# Side-chain swaps in a nanobody designed against ribonuclease P protein

The target is the protein component of ribonuclease P from Chloroflexota, part of the enzyme that trims precursor transfer RNAs.

Target sequence: MPAQTLGREQRLRRQSDFQALRERGISRAHPLLVLRAAPNGLPYARFGFIVGRRVALRAVVRNRTRRRMREIARRTPVRTGWDLLFIARRAAVQAPFPELREAMTQLERRAGLLDQPVEPPASPAEQDGTEE

Starting nanobody: QVQLQESGGGLVQAGGSLRLSCAASGSTSSIELMGWYRQAPGKEREFVATILRDGSTKYADSVKGRFTISRDNAKNTVYLQMNSLKPEDTAVYYCAVELRGDSILEEFEEYWGQGTQVTVSS

The two are predicted to dock like this:
Amino acid sequence: MPAQTLGREQRLRRQSDFQALRERGISRAHPLLVLRAAPNGLPYARFGFIVGRRVALRAVVRNRTRRRMREIARRTPVRTGWDLLFIARRAAVQAPFPELREAMTQLERRAGLLDQPVEPPASPAEQDGTEE
Amino acid sequence: QVQLQESGGGLVQAGGSLRLSCAASGSTSSIELMGWYRQAPGKEREFVATILRDGSTKYADSVKGRFTISRDNAKNTVYLQMNSLKPEDTAVYYCAVELRGDSILEEFEEYWGQGTQVTVSS
Repeated sequence: MPAQTLGREQRLRRQSDFQALRERGISRAHPLLVLRAAPNGLPYARFGFIVGRRVALRAVVRNRTRRRMREIARRTPVRTGWDLLFIARRAAVQAPFPELREAMTQLERRAGLLDQPVEPPASPAEQDGTEE
Repeated sequence: QVQLQESGGGLVQAGGSLRLSCAASGSTSSIELMGWYRQAPGKEREFVATILRDGSTKYADSVKGRFTISRDNAKNTVYLQMNSLKPEDTAVYYCAVELRGDSILEEFEEYWGQGTQVTVSS
């Protein structure tokens, strides 16, 4: 089963993208993470992962935590056209992988961003996001 | 500005119970998450439990089934009921809070208490 790809273009990088999330994004809270999400006008989702210095002092710990969240996002299909920013709380650093996965999935579900059940449209020229 | 006052620590025999309290004062209307962390001598501070304004909770595996976190939103107070205490629960327990939604994306506004000692004798 192919996982959703998180290539470089699918990562949030520009300050204007973060500003849109701050000003116009929806926010959903979990004991491990916060999700902020906003429409992006693109035919794909983009992801950002923030682990602050106050959450973990050592860069190796912050990078590991971001990598764990990135791997989870790669495995969990979400709707196209949205930017998703996950912000780690301190408890996320020590969380087992399955708990971090459940937290991200619950946040995506509560935001209405999980990919919909399979319903490939029969339309000939539409931008169907279903791929194998 | 948020100030936190912990209470309820002390000395207890193994198998006993304690209830910690942490009252928040100051600019408390934006507090979303309240929680407890602990630090034993020579160890890093570790997560114990957190609770959101909506009542959602998370516990460390080491305390599940023995500890219960709760909060009173009207009093801006978080509680930790600690049952079946073990000597390994001995630590300084810290209350912490995070503010809702207004934080800079890379840094939460986070406030900590001074800590309260819990000592569990065998």

The site on the target includes a loop carrying Pro31 and Leu32, strand residues Val34 and Ile87, and a stretch from Arg89 to Glu99. The nanobody meets it with its binding loops (CDR1, CDR2 and CDR3) and part of its framework. Numbering runs sequentially along each chain, rather than by an antibody scheme. All structures and effects on binding here come from computation, not experiment.

## 1. Glutamate 32 to lysine

With glutamate 32 swapped to lysine, predicted binding is far worse than for the starting design. The CDR1 glutamate only grazes the target's Ala29 and Arg89, yet the mutant cannot be placed reliably on the target. A new positive charge near Arg89 may be repelled.

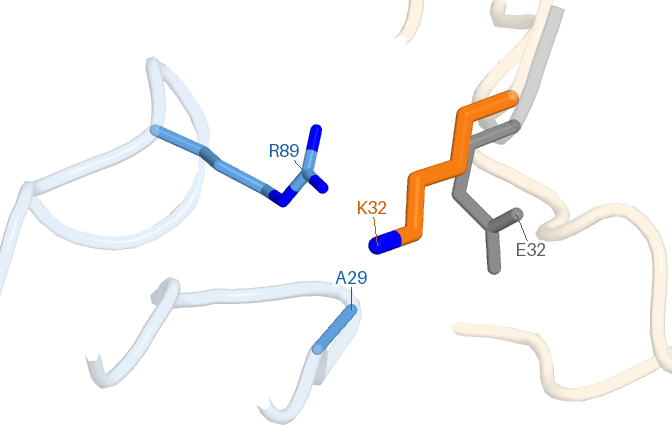
Glutamate 32 to lysine near target Ala29 and Arg89, with the old side chain gray, the new one orange and target residues blue. Here and below, any dashes link polar atoms that lie close in one sampled model; some don't hold up in repeat predictions, and the text doesn't count them.

## 2. Glutamate 109 to tyrosine

The glutamate 109 to tyrosine mutant is predicted to associate less readily than the starting design. This CDR3 glutamate has no lasting contact with the target, and the mutant's placement is uncertain, so contacts do not explain the decline. Negative charge may help at a distance on this arginine-rich surface.

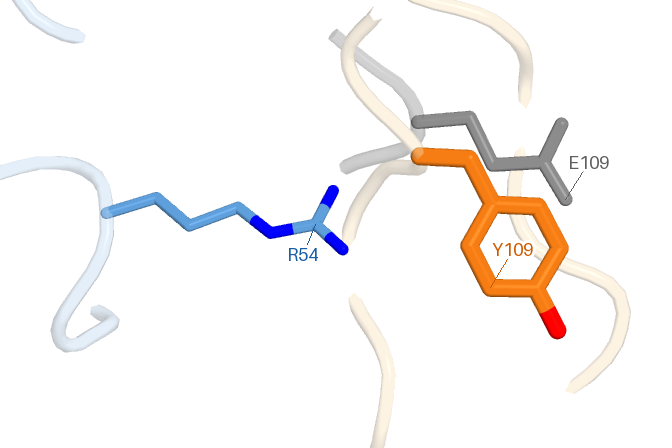
Glutamate 109 to tyrosine, shown with target Arg54.

## 3. Leucine 105 to glycine

For leucine 105 to glycine, computed affinity stays about level. The CDR3 leucine rests against the target's Phe18, whereas glycine just brushes target Ile50. Losing the whole side chain costs little, suggesting that it is no anchor. The starting design is kept.

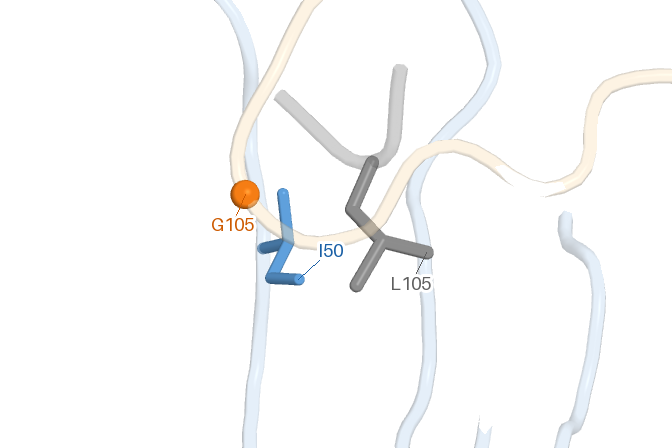
Leucine 105 to glycine near target Ile50, with the old binder overlaid on the new pose.

## 4. Threonine 50 to aspartate

With threonine 50 swapped to aspartate, predicted affinity drops sharply. The CDR2 threonine lies at the edge of the target's Pro31, and the mutant has no dependable bound position. Even a lightly touching residue may be sheltered from water, where an unpaired charge is costly.

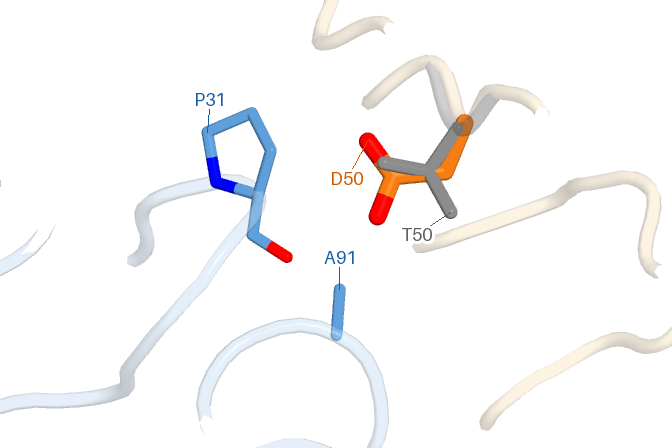
Threonine 50 to aspartate, overlaid on the earlier pose with target Pro31 and Ala91.

## 5. Leucine 52 to phenylalanine

If leucine 52 became phenylalanine, binding would be expected to suffer badly. This CDR2 leucine nestles against the target's Ala29, His30 and Pro31, while the mutant yields no trustworthy complex. Both side chains are hydrophobic, so the larger, rigid ring probably fits this loop poorly.

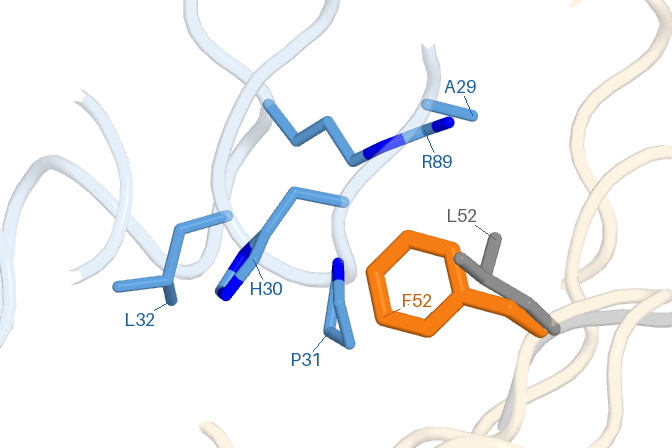
Leucine 52 to phenylalanine, overlaid on the earlier pose with target Ala29, His30, Pro31, Leu32 and Arg89.

## 6. Leucine 33 to aspartate

With leucine 33 swapped to aspartate, modelled binding is much worse. The CDR1 leucine lies against the target's Pro31 and Arg89, and the mutant's position is unresolved. Aspartate might seem a natural partner for arginine, but this spot apparently needs nonpolar surface against the proline ring and the arginine's carbon stem.

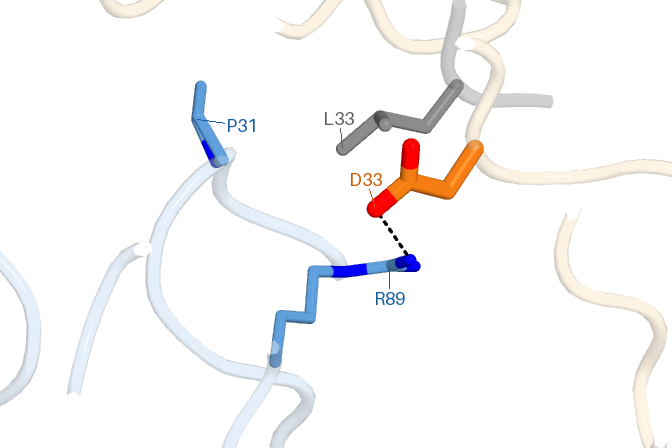
Leucine 33 to aspartate beside target Pro31 and Arg89.

## 7. Glutamate 107 to proline

The glutamate 107 to proline mutant is predicted to associate more readily than the starting design. The CDR3 glutamate only skims the target's Arg54, whereas proline sits against target Ile87. The binder's Leu105 also settles onto target Ile50. Proline offers nonpolar surface and restricts the backbone, and either could help. This mutant becomes the best design so far.

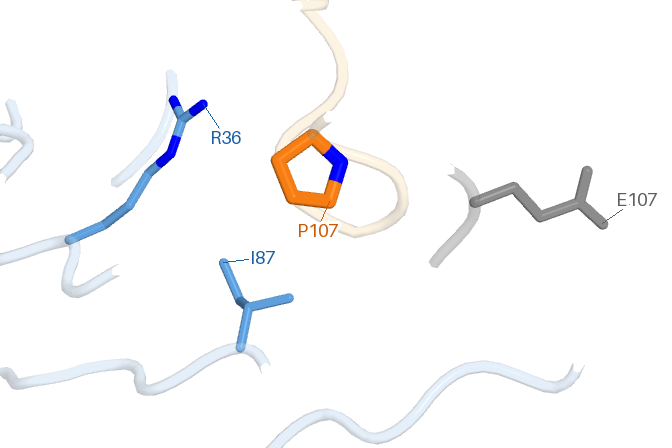
Glutamate 107 to proline near target Arg36 and Ile87, with the old binder overlaid on the new pose.

## 8. Glutamate 110 to tryptophan

For glutamate 110 to tryptophan, computed affinity falls far below the best design so far. The CDR3 glutamate forms a salt bridge, a pairing of opposite charges, with the target's Arg90. With tryptophan, no reliable complex emerges. The lost pairing is a likely cause, though the added bulk could also interfere.

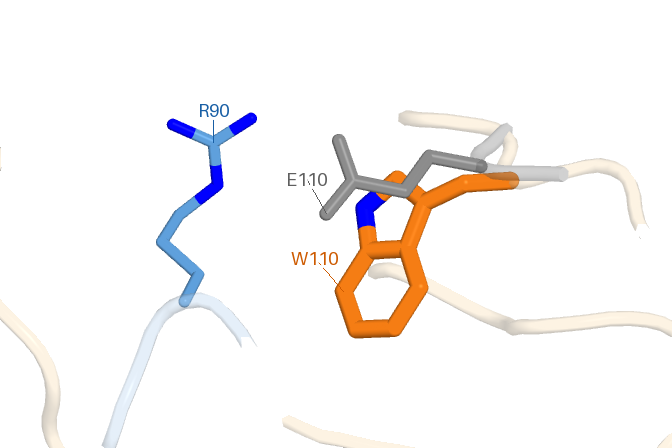
Glutamate 110 to tryptophan, overlaid on the earlier pose with target Arg90.

## 9. Threonine 57 to serine

With threonine 57 swapped to serine, predicted affinity goes up. Either CDR2 residue makes only glancing contact with the target's Pro31, so the local contacts do not explain the gain. Elsewhere, the binder's Phe108 gains a backbone hydrogen bond with target Arg54, while its Ile104 leaves target Leu21 and Arg22. Ser57 joins Pro107 in the best design so far.

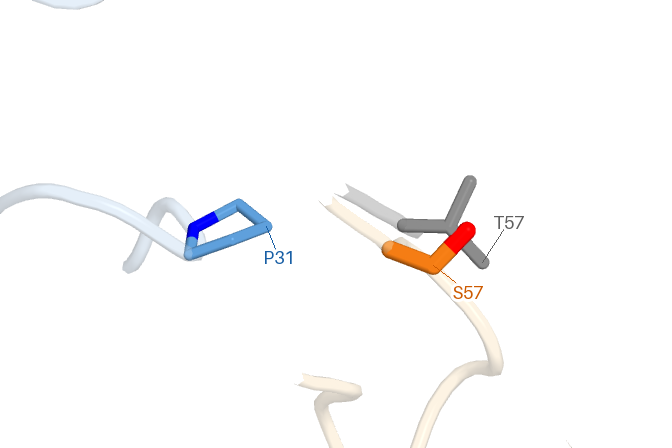
Threonine 57 to serine beside target Pro31.

## 10. Phenylalanine 108 to tyrosine

If phenylalanine 108 became tyrosine, binding would be expected to weaken. The CDR3 phenylalanine lies among the target's Val34, Arg54, Ile87 and Arg89. Tyrosine hydrogen-bonds to the backbone of target Ala88 but gives up that packing and the bond with Arg54. The binder's Ile104 regains target Arg22, while its Arg45 loses a backbone hydrogen bond with target Gln94. Accommodating the hydroxyl seems to cost more than its new bond returns.

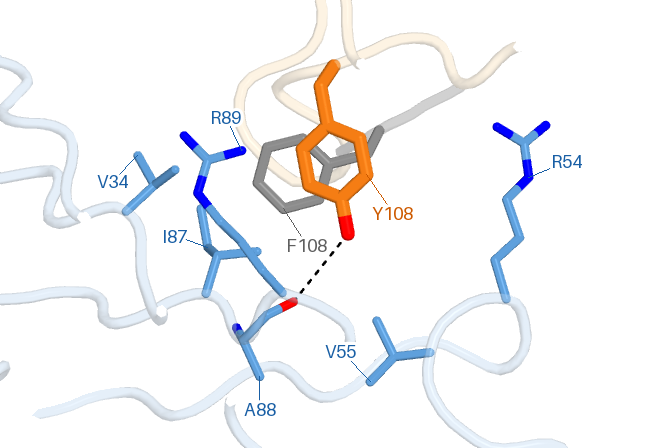
Phenylalanine 108 to tyrosine among target Val34, Arg54, Val55, Ile87, Ala88 and Arg89.

## 11. Leucine 52 to aspartate and leucine 105 to threonine

With leucine 52 swapped to aspartate and leucine 105 to threonine, predicted binding is far worse. Beforehand, the binder's Leu52 covers target Ala29, His30 and Pro31, while its Leu105 only grazes target Ile50 and Gly52. The mutant cannot be positioned with confidence. Since position 105 tolerated glycine, the charge at 52 is the likelier cause, but neither swap is tested alone.

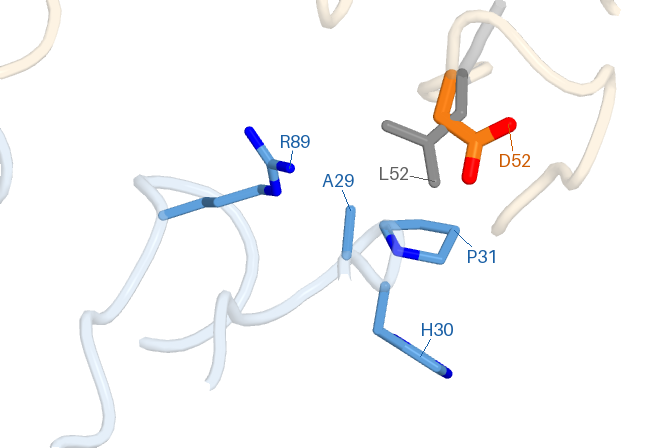
Leucine 52 to aspartate, overlaid on the earlier pose with target Ala29, His30, Pro31 and Arg89.

## 12. Leucine 52 to isoleucine and serine 56 to glycine

The mutant combining leucine 52 to isoleucine with serine 56 to glycine is predicted to associate less readily. Isoleucine keeps the leucine's target partners, but glycine scarcely reaches target Pro31, which the serine pressed against. The binder's Arg45 also loses its bond with target Gln94, and its Lys58 no longer lies snugly against target Glu99. Altered branching or a looser CDR2 could be responsible.

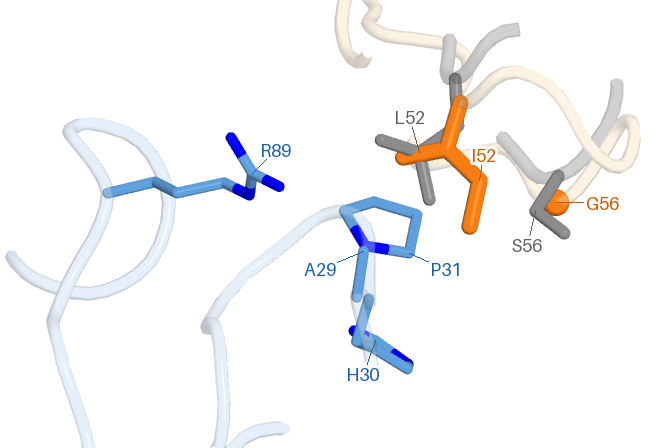
Leucine 52 to isoleucine and serine 56 to glycine, with target Ala29, His30, Pro31 and Arg89.

## 13. Glutamate 32 to glycine and isoleucine 104 to proline

For glutamate 32 to glycine with isoleucine 104 to proline, computed affinity declines steeply. The glutamate brushes the target's Arg89, and the CDR3 isoleucine leans on target Phe18 and Leu85. The mutant has no reliable placement. Lost charge, lost hydrophobic contact or reshaped loops could each contribute, and the pair cannot separate them.

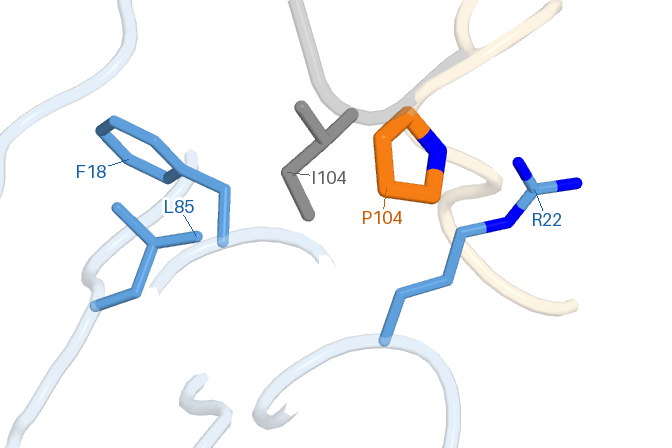
Isoleucine 104 to proline, overlaid on the earlier pose with target Phe18, Arg22 and Leu85.

## 14. Glutamate 98 to aspartate

With glutamate 98 swapped to aspartate, predicted affinity holds roughly steady. The CDR3 glutamate forms salt bridges with the target's Arg54 and Arg89, and the shorter aspartate keeps the one with Arg89. The binder's Phe108 trades target Val34 and Ile87 for Ala88, while its Pro107 picks up Val34 and its Leu33 meets Pro31. The retained charge and repacking may offset the losses. Glu98 stays.

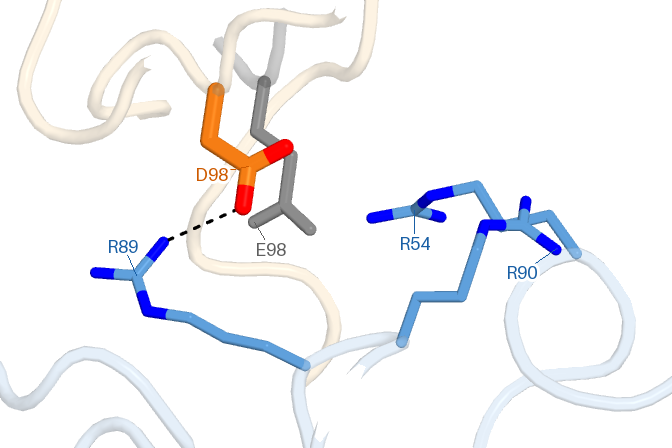
Glutamate 98 to aspartate with target Arg54, Arg89 and Arg90.

## 15. Lysine 58 to tyrosine and aspartate 102 to arginine

If lysine 58 became tyrosine and aspartate 102 became arginine, binding would be expected to improve greatly. The CDR2 lysine lies against the target's Pro31, Leu32 and Glu99, forming a salt bridge with the last. Tyrosine keeps these neighbours, adds target Ala91 and hydrogen-bonds to Glu99 instead. In CDR3, Asp102 has a backbone hydrogen bond with target Arg22, which the arginine merely grazes. The binder's Arg45 loses its bond with target Gln94.

A ring with a polar tip plausibly suits the mixed surface around position 58, but neither swap is isolated, so the gain belongs to the pair. Both enter the best design so far.

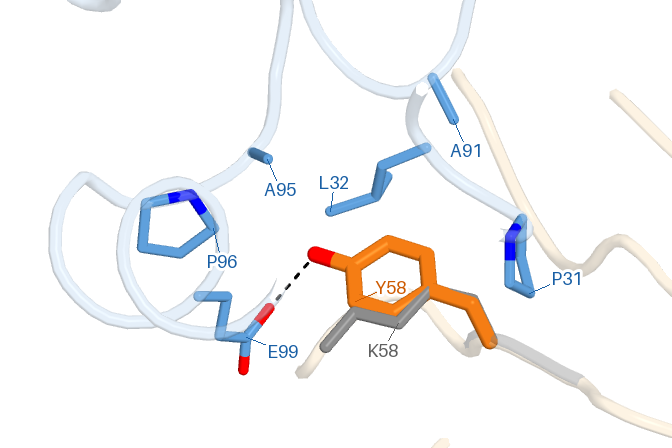
Lysine 58 to tyrosine among target Pro31, Leu32, Ala91, Ala95, Pro96 and Glu99.

## 16. Leucine 52 to phenylalanine

With leucine 52 swapped to phenylalanine in this newer background, modelled binding is far worse. The leucine still fits against the target's Ala29, His30 and Pro31, and the mutant again lacks a credible bound position. The repeat supports a local limit on size or shape.

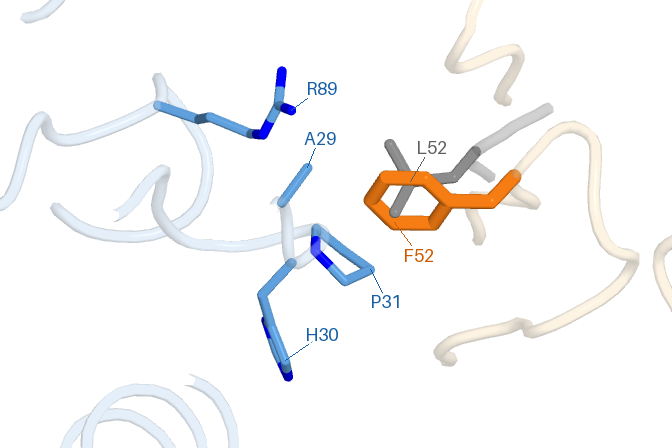
Leucine 52 to phenylalanine with target Ala29, His30, Pro31 and Arg89.

## 17. Leucine 105 to glutamine

The leucine 105 to glutamine mutant is predicted to associate about as readily as the best design so far. Leucine lightly touches the target's Ile50 and Gly52, and glutamine does the same with target Gln15 and Gly52. Like the glycine result, this suggests a peripheral position. Leu105 stays.

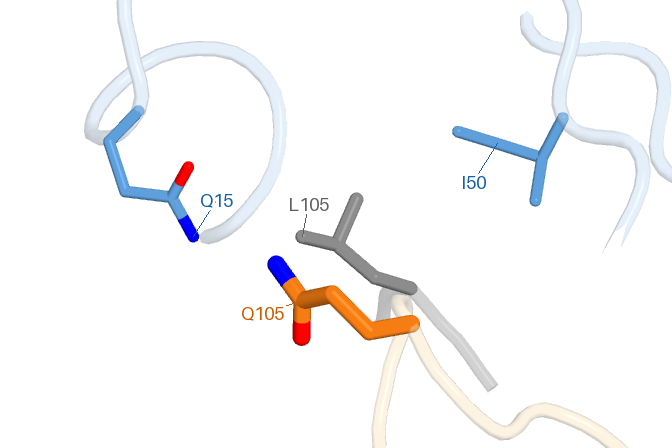
Leucine 105 to glutamine near target Gln15 and Ile50.

## What this target wants from a binder

The best design overall is mutant 15, carrying Ser57, Tyr58, Arg102 and Pro107. Its interface is modelled with confidence, and it is predicted to bind far better than the starting nanobody.

Final sequence: QVQLQESGGGLVQAGGSLRLSCAASGSTSSIELMGWYRQAPGKEREFVATILRDGSSYYADSVKGRFTISRDNAKNTVYLQMNSLKPEDTAVYYCAVELRGRSILEPFEEYWGQGTQVTVSS

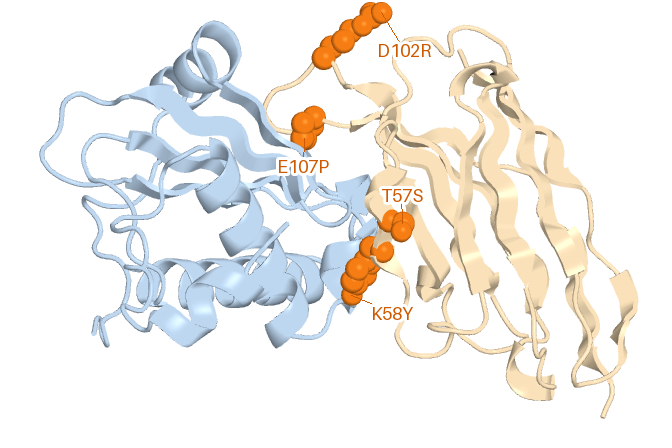
The final complex, with the target pale blue, the binder pale orange and the changed side chains as orange spheres.

Around the target's Pro31 loop and Arg89, the predictions favor the binder's Leu52 and Leu33, with Ser56 and Ser57 nearby. They also favor Tyr58, which reaches target Glu99 and was tested only alongside Arg102. Against target Val34 and Ile87, they favor the nonpolar rings of the binder's Phe108 and Pro107.

The target's Arg89 and Arg90 appear to want acidic partners: glutamate or aspartate at binder position 98, and glutamate at 110. The binder's framework adds contacts that no swap tested, with Tyr37 and Trp112 on target Arg90, Phe47 on Ala91 and Lys64 paired with Glu99.

Binder position 105 looks permissive. The predictions argue against aspartate at 33 or 50, phenylalanine at 52, a hydroxyl on the ring at 108, and trading the glutamates at 32, 109 and 110 for basic or bulky side chains like those tried.